Our target is a universal stress protein from Haloarculaceae: MTDALESETMYHVVMGVAPEDDTLGEKLEAVLDLPGEVRVSVVHVTDDPDDIESVPSVARALDTLGTAGVDARAVTRPGDPPRAVLDVATEEDADCICVGARRRTPAGKRGLRPGAQRIVVTADQPVLVVGDLPENETPRS

We start from this 88-residue minibinder: MSEDDLEVSAEVLREPDGTFIDAVVRDLRTGERWFLFVFLPKDGSAPELSAARPYKGDRYLFRKDDPEERRRAAELYERFKRRFLALR

Backbone model:
């Protein structure tokens, strides 16, 4: 019975979380809307893995998920965010990857949008993409 | 002059290894919509494709390991290939 929280009936989501993550609320909302029981690995890429839970975006993610009753834990990796997310998903045999697709500013090196595309085309797992996608574009000619 | 069935809010992002295209594809005959990711490698190798239908508002669930999703991505790409290649 000690393994109930990690049973195969639990849908495991790997979520990439950046330090300045302007899609974080949307990713959390999307994961909380998934049917059934979910657990989340919050992946944060940093060269400084000291107190990861004090990183504001990570702390907010863990708090939001925990308040909603979702089992969540933080995972740190050095290096490149898209690769880190893919690697964690493979290593943990995740059921799904959740990424943000916030549109890029011309000056930004946020990486969320190019990173999201690389994850989508590379991942073997389903990828849940959230953010300002042009889903509701209206045709007028 | 025939109207095509492509209604596009497309973004193009060129990277050192190739060109990323993300598009909403709308079939004007059926009203169906998909979000399509296209990666065109710089070296000219085969494109990498993923397609999904909208899932609850501004979300898309891509299941590249699903044969039906892969088939749909290929169909959408081939249908509009000339337009996507022109965006490289």
């Amino acid at each position: 019975m000690t393994d109930a929280l990690e049973s195969e009936t639990m849908y495991h989501v790997v979520m990439g979380v950046a330090p300045e993550d302007d899609t974080l609320g949307e990713k959390l909302e999307a994961v909380l809307d998934l049917p059934g029981e979910v657990r989340v690995s919050v992946v944060h890429v940093t060269d400084d893995p000291d107190d990861i839970e004090s990183v504001p975006s990570v702390a907010r993610a863990l708090d939001t998920l925990g308040t909603a009753g979702v089992d969540a834990r933080a995972v740190t990796r050095p290096g490149d965010p898209p690769r880190a997310v893919l690697d964690v998903a493979t290593e943990e045999d995740a059921d799904c990857i959740c990424v943000g697709a916030r549109r890029r500013t011309p000056a930004g090196k946020r990486g969320l949008r190019p990173g999201a595309q690389r994850i989508v085309v590379t991942a073997d797992q389903p990828v849940l993409v959230v953010g300002d996608l042009p889903e509701n574009e209206t045709p007028r000619s | 002059m025939s109207e095509d069935d492509l209604e596009v809010s497309a973004e193009v992002l060129r990277e050192p290894d190739g060109t990323f295209i993300d598009a909403v594809v709308r079939d004007l005959r059926t009203g169906e919509r998909w979000f399509l990711f296209v990666f065109l490698p710089k070296d000219g190798s085969a494109p990498e494709l993923s397609a999904a239908r909208p899932y609850k508002g501004d979300r898309y669930l891509f299941r590249k390991d699903d044969p039906e999703e892969r088939r749909r991505a290929a169909e959408l790409y081939e249908r509009f290939k000339r337009r996507f290649l022109a965006l490289r």

The site centres on the target's strand from V127 to V130, the helix carrying Q117, R118, V120 and V121, and the neighbouring loops. The binder's fifth strand lies alongside that target strand, with Y60 and F62 making backbone hydrogen bonds to it. All structures and outcomes here are computed predictions, and real binding may differ. Each round modifies the baseline, our best design so far.

We begin with L to S at position 13 and K to G at 56. L13 rests against target P114, and K56 grazes target D33. The modelled interface improves, and this becomes the baseline. S13 only brushes target Q117, and G56 has no lasting contact, so the contacts don't explain the gain.

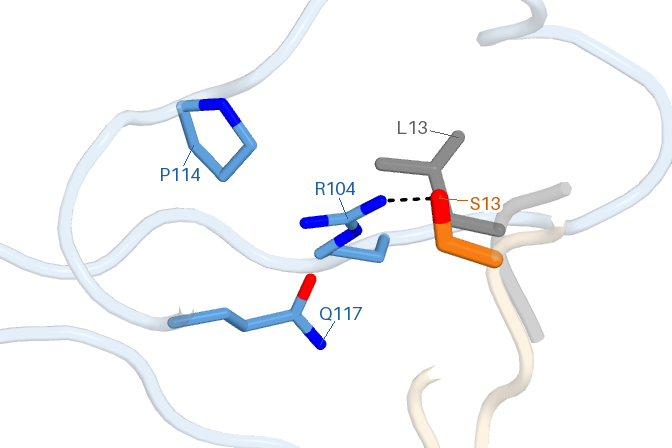
L to S at position 13 near target R104, P114 and Q117, with the old side chain gray, the new one orange and target residues blue. These views use one predicted model apiece and draw its polar contacts as dashes; only those that persist from model to model count as bonds in the text.

Round two changes E to R at position 11 and L to P at 61, residues that lie against target P134 and L128 respectively. The design ranks far lower, and the model cannot place it reliably. Proline may distort the strand that pairs with the target, though the arginine could also contribute.

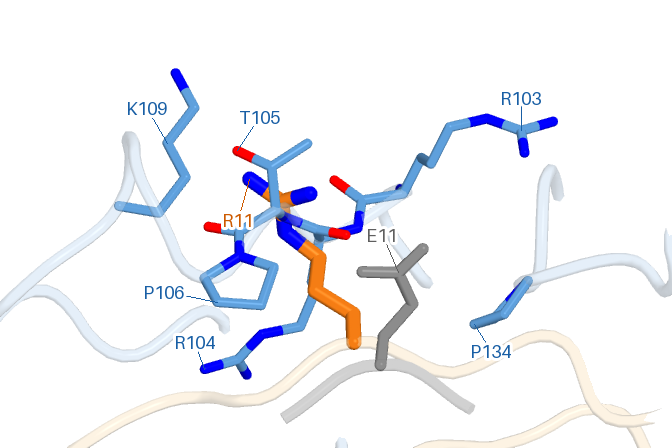
E to R at position 11, overlaid on the baseline pose, near target R103, K109 and P134.

Next come F to D at position 37 and R to L at 59. F37 contacts target Q117, V120 and V121, while R59 touches target A30 and V130 and forms a salt bridge with D33. The predicted loss is large, leaving no trustworthy binding pose. Putting a charge against valines and removing a salt bridge could both be costly.

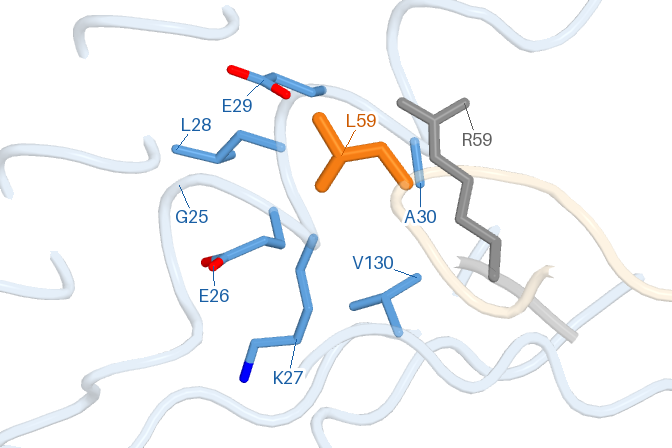
R to L at position 59, overlaid on the baseline pose, near target E29, A30 and V130.

Round four changes K to L at position 64, where the lysine hydrogen-bonds to the backbone of target V121. This ranks worse. Leucine nestles against target V121 and T122, and binder Y60 gains a hydrogen bond to target N136. But leucine's side chain cannot donate a hydrogen bond, which is probably what this spot favors.

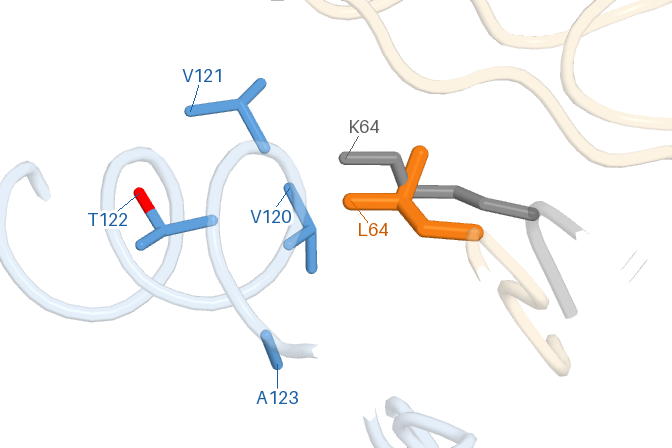
K to L at position 64, beside target V120 through A123.

Now we try D to L at position 58 and R to M at 59. D58 shares a backbone hydrogen bond with target G131 and sits near the like-charged D132, while R59 bridges to target D33. The modelled interface deteriorates. L58 keeps the backbone bond, and M59 touches target A30, L128 and V130. Losing the salt bridge may outweigh any relief from repulsion.

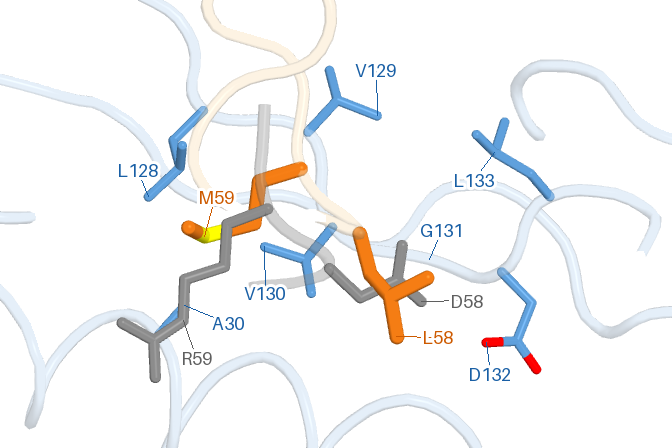
D to L at position 58 and R to M at 59, near target A30, L128, V130 and G131.

Round six brings E to Y at position 7 and F to M at 39. E7 contacts target N136, with a backbone hydrogen bond, and F39 leans on target V121. The variant ranks far worse and has no dependable placement. Tyrosine's bulk or the loss of the ring at 39 might be responsible.

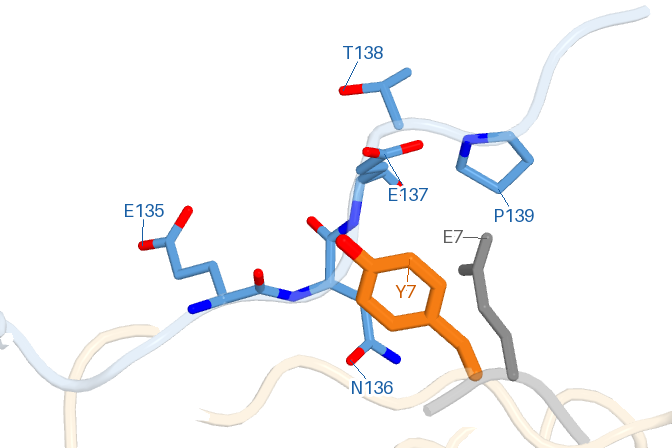
E to Y at position 7, overlaid on the baseline pose, near target E135 through P139.

We then pair S to T at position 9 with R to L at 59. S9 hydrogen-bonds to target E135 and N136, and R59 has its bridge to target D33. The design is predicted to bind more weakly. T9 makes no consistent contact, and L59 meets target A30, L128 and V130. Every replacement of R59 has accompanied a loss, suggesting its charge matters, although none is tested alone.

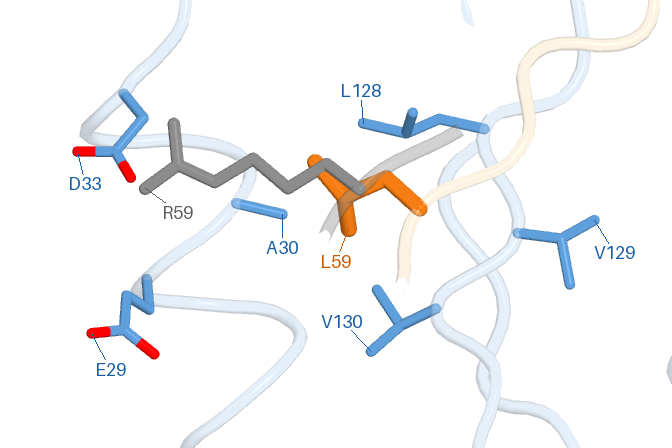
R to L at position 59, near target A30, D33, L128 and V130.

Round eight changes E to A at position 7, which touches target N136, and L to F at 28, which has no regular partner. The ranking is essentially unchanged, so we keep the baseline. A7 loses the contact, and F28 just skims target T138. E7 therefore looks dispensable, at least in this pairing.

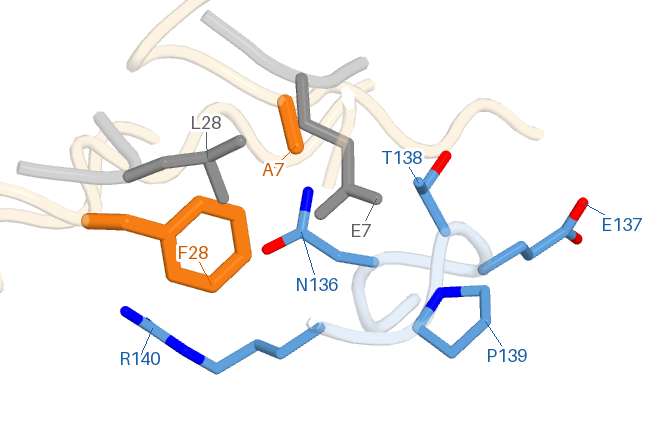
E to A at position 7 and L to F at 28, near target N136 through R140.

Next is F to W at position 35, where phenylalanine sits against target L133. The design ranks higher and becomes the baseline. Tryptophan reaches target L112, V129, L133 and P134. Its larger ring probably fills this hydrophobic patch better, even though binder D22 lets go of target Q117 and binder V24 of target P134.

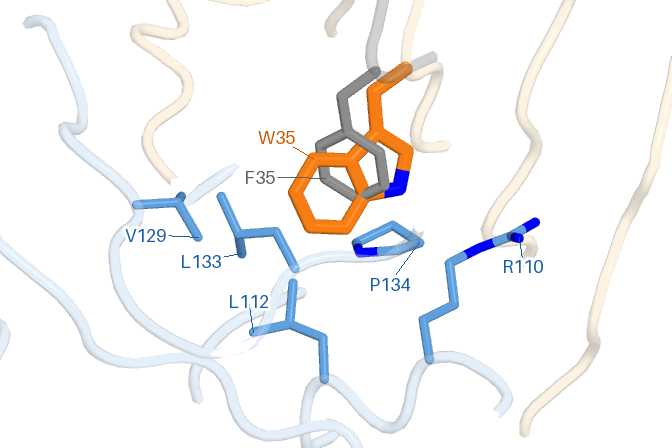
F to W at position 35, among target L112, V129, L133 and P134.

Round ten makes D to R at position 22 and D to E at 58. In this baseline, D22 forms a salt bridge with target R110, and D58 contacts target G131 near D132. The result is a predicted loss. R22 hydrogen-bonds to target Q117, E58 presses against the like-charged D132, and binder W35 loses target L112. Poorer charge matching is a plausible cause.

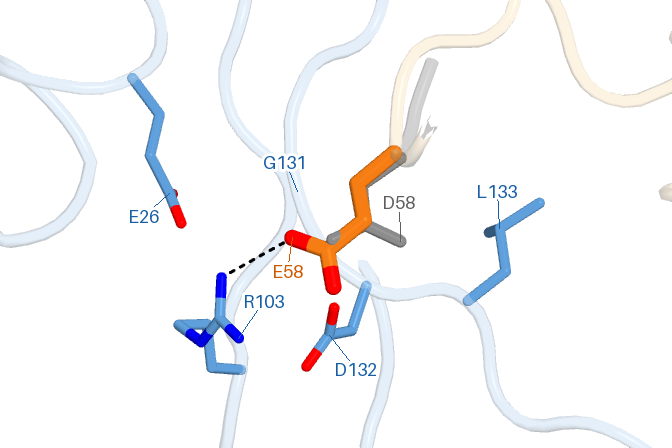
D to E at position 58, near target G131, D132 and L133.

Now we change E to R at position 48 and K to R at 64. E48 lies against target V121, and K64 hydrogen-bonds to that valine's backbone. The design is predicted to bind more tightly, and we carry both changes forward. R48 hydrogen-bonds to the target's V121 backbone and to T122, despite the nearby positive R118. R64 bonds to the backbone of target V121, T122 and A123 and bridges to D124. Arginine's multiple donors likely suit the exposed carbonyls where this helix ends, but we cannot divide the credit.

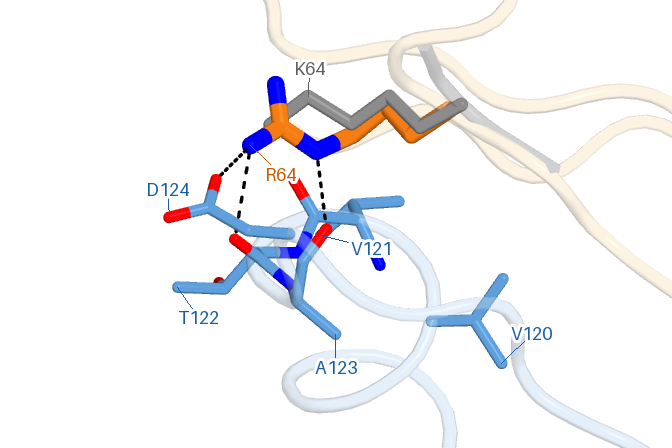
K to R at position 64, beside target V120 through D124.

Round twelve changes A to Y at position 10, which has no stable contact, and D to S at 58, now only lightly touching target V129 through G131. The design ranks about level, and the baseline stays. Y10 finds no partner, while S58 makes a backbone hydrogen bond with target G131. Aspartate seems unnecessary at 58.

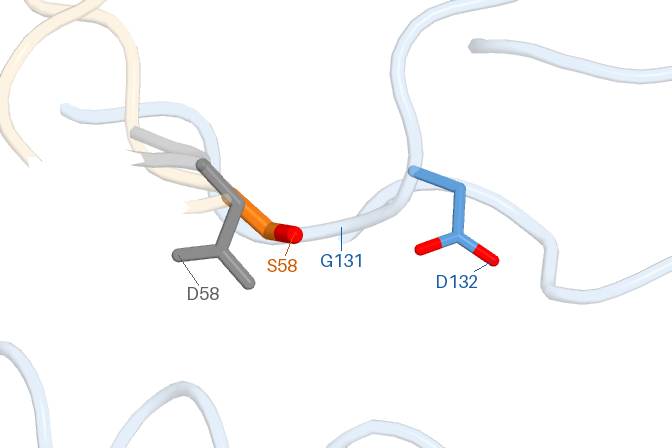
D to S at position 58, beside target G131 and D132.

We move to F to L at position 20 and V to E at 24. F20 lies across target Q117 and R118, and V24 meets target P134. The modelled interface deteriorates sharply. L20 retains only Q117, E24 merely grazes target R110 and E135, and binder W35 also loses P134. Reduced packing in both regions probably contributes.

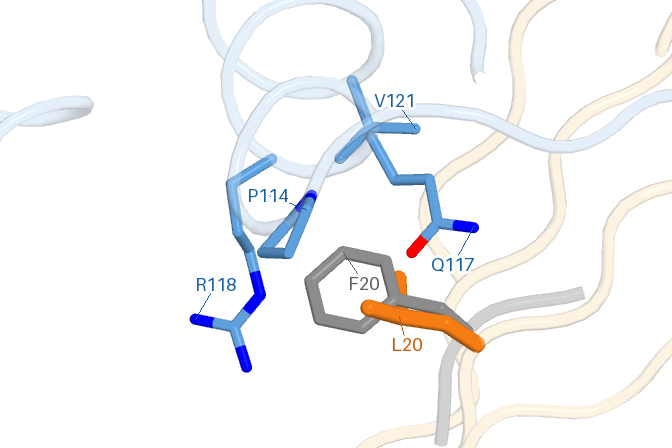
F to L at position 20, near target P114, Q117, R118 and V121.

Round fourteen changes D to K at position 17, where aspartate forms a salt bridge with target R118. The design ranks far lower. Lysine finds no lasting partner, and binder F20 loses R118 too. The aspartate may both attract that arginine and hold it against the ring.

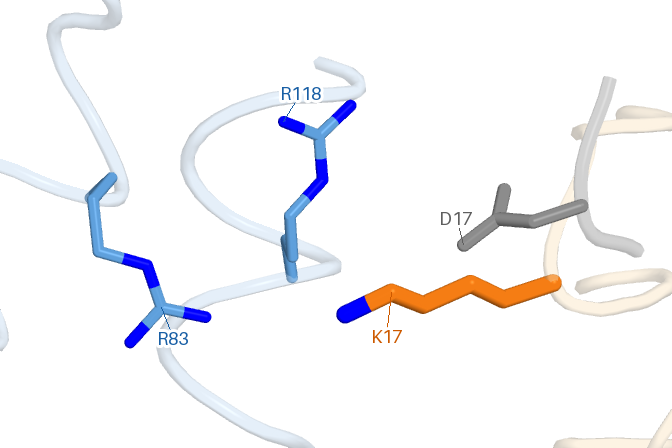
D to K at position 17, with target R83 and R118.

Then come F to A at position 39 and S to Q at 50. F39 lightly touches target R118 and V121, and S50 brushes target V120 and V121. We see a large predicted loss. A39 loses its contacts, Q50 stays marginal, and binder F20 and R64 lose packing against target R118 and V121 respectively. Such faint direct contacts explain little, so F39 may instead support its neighbours.

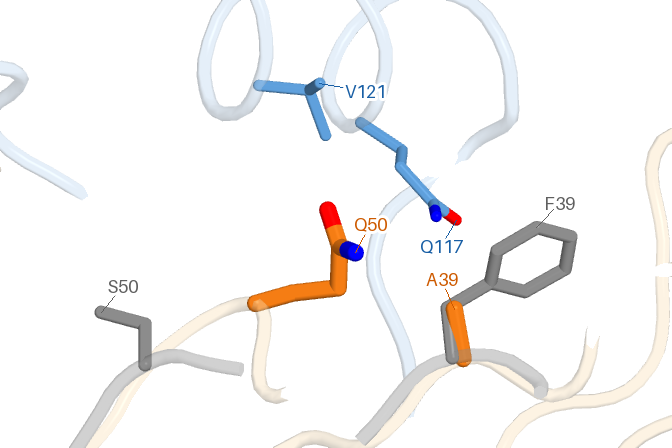
F to A at position 39 and S to Q at 50, with the old binder overlaid on the new pose, near target Q117 and V121.

Round sixteen changes F to E at position 20, which covers target Q117 and R118, and V to I at 38, which skims target V121. This ranks far worse. E20 keeps both contacts and adds a salt bridge to R118, while I38 remains peripheral. Binder E15, D22 and V24 lose contacts. A new charge pair apparently cannot replace the aromatic ring, though isoleucine may share the blame.

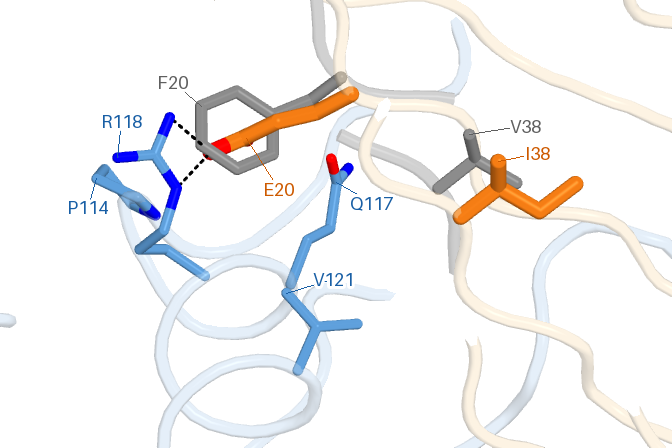
F to E at position 20 and V to I at 38, near target P114, Q117, R118 and V121.

The best design overall comes from round eleven and carries S13, G56, W35, R48 and R64. It ranks far higher than the start, with a confidently modelled interface: MSEDDLEVSAEVSREPDGTFIDAVVRDLRTGERWWLFVFLPKDGSAPRLSAARPYGGDRYLFRRDDPEERRRAAELYERFKRRFLALR

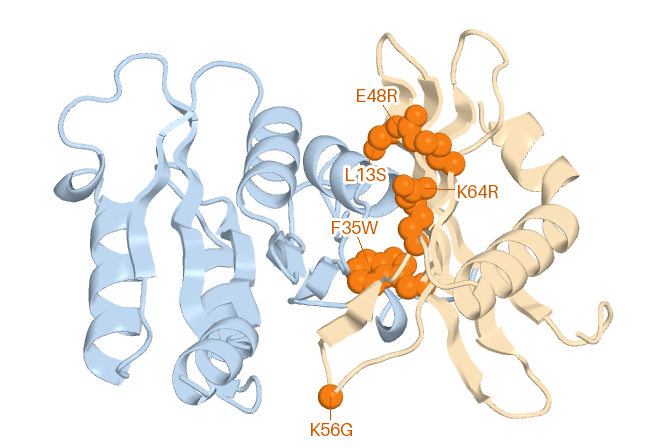
The final complex, with the target pale blue, the binder pale orange and side chains that differ from the start as orange spheres.

So what does this target want? The predictions favor an intact binder strand, with Y60 and F62 pairing with target V129 and V127, and L61 against target L128. They favor aromatic side chains around it: tryptophan at 35 for the target's L112, V129, L133 and P134 patch, and phenylalanine at 20, 37 and probably 39 along the target helix. At the edges, they favor aspartate at 17 for target R118, arginine at 59 for target D33, and arginines at 48 and 64 donating hydrogen bonds around the helix end.

The clearest things to avoid are lysine at 17 and leucine at 64, each a predicted loss on its own. Paired changes also argue, less firmly, against proline at 61, acids at the hydrophobic positions 20, 24 and 37, smaller side chains at 20 and 39, and trading the charge at 59 for hydrophobic contact.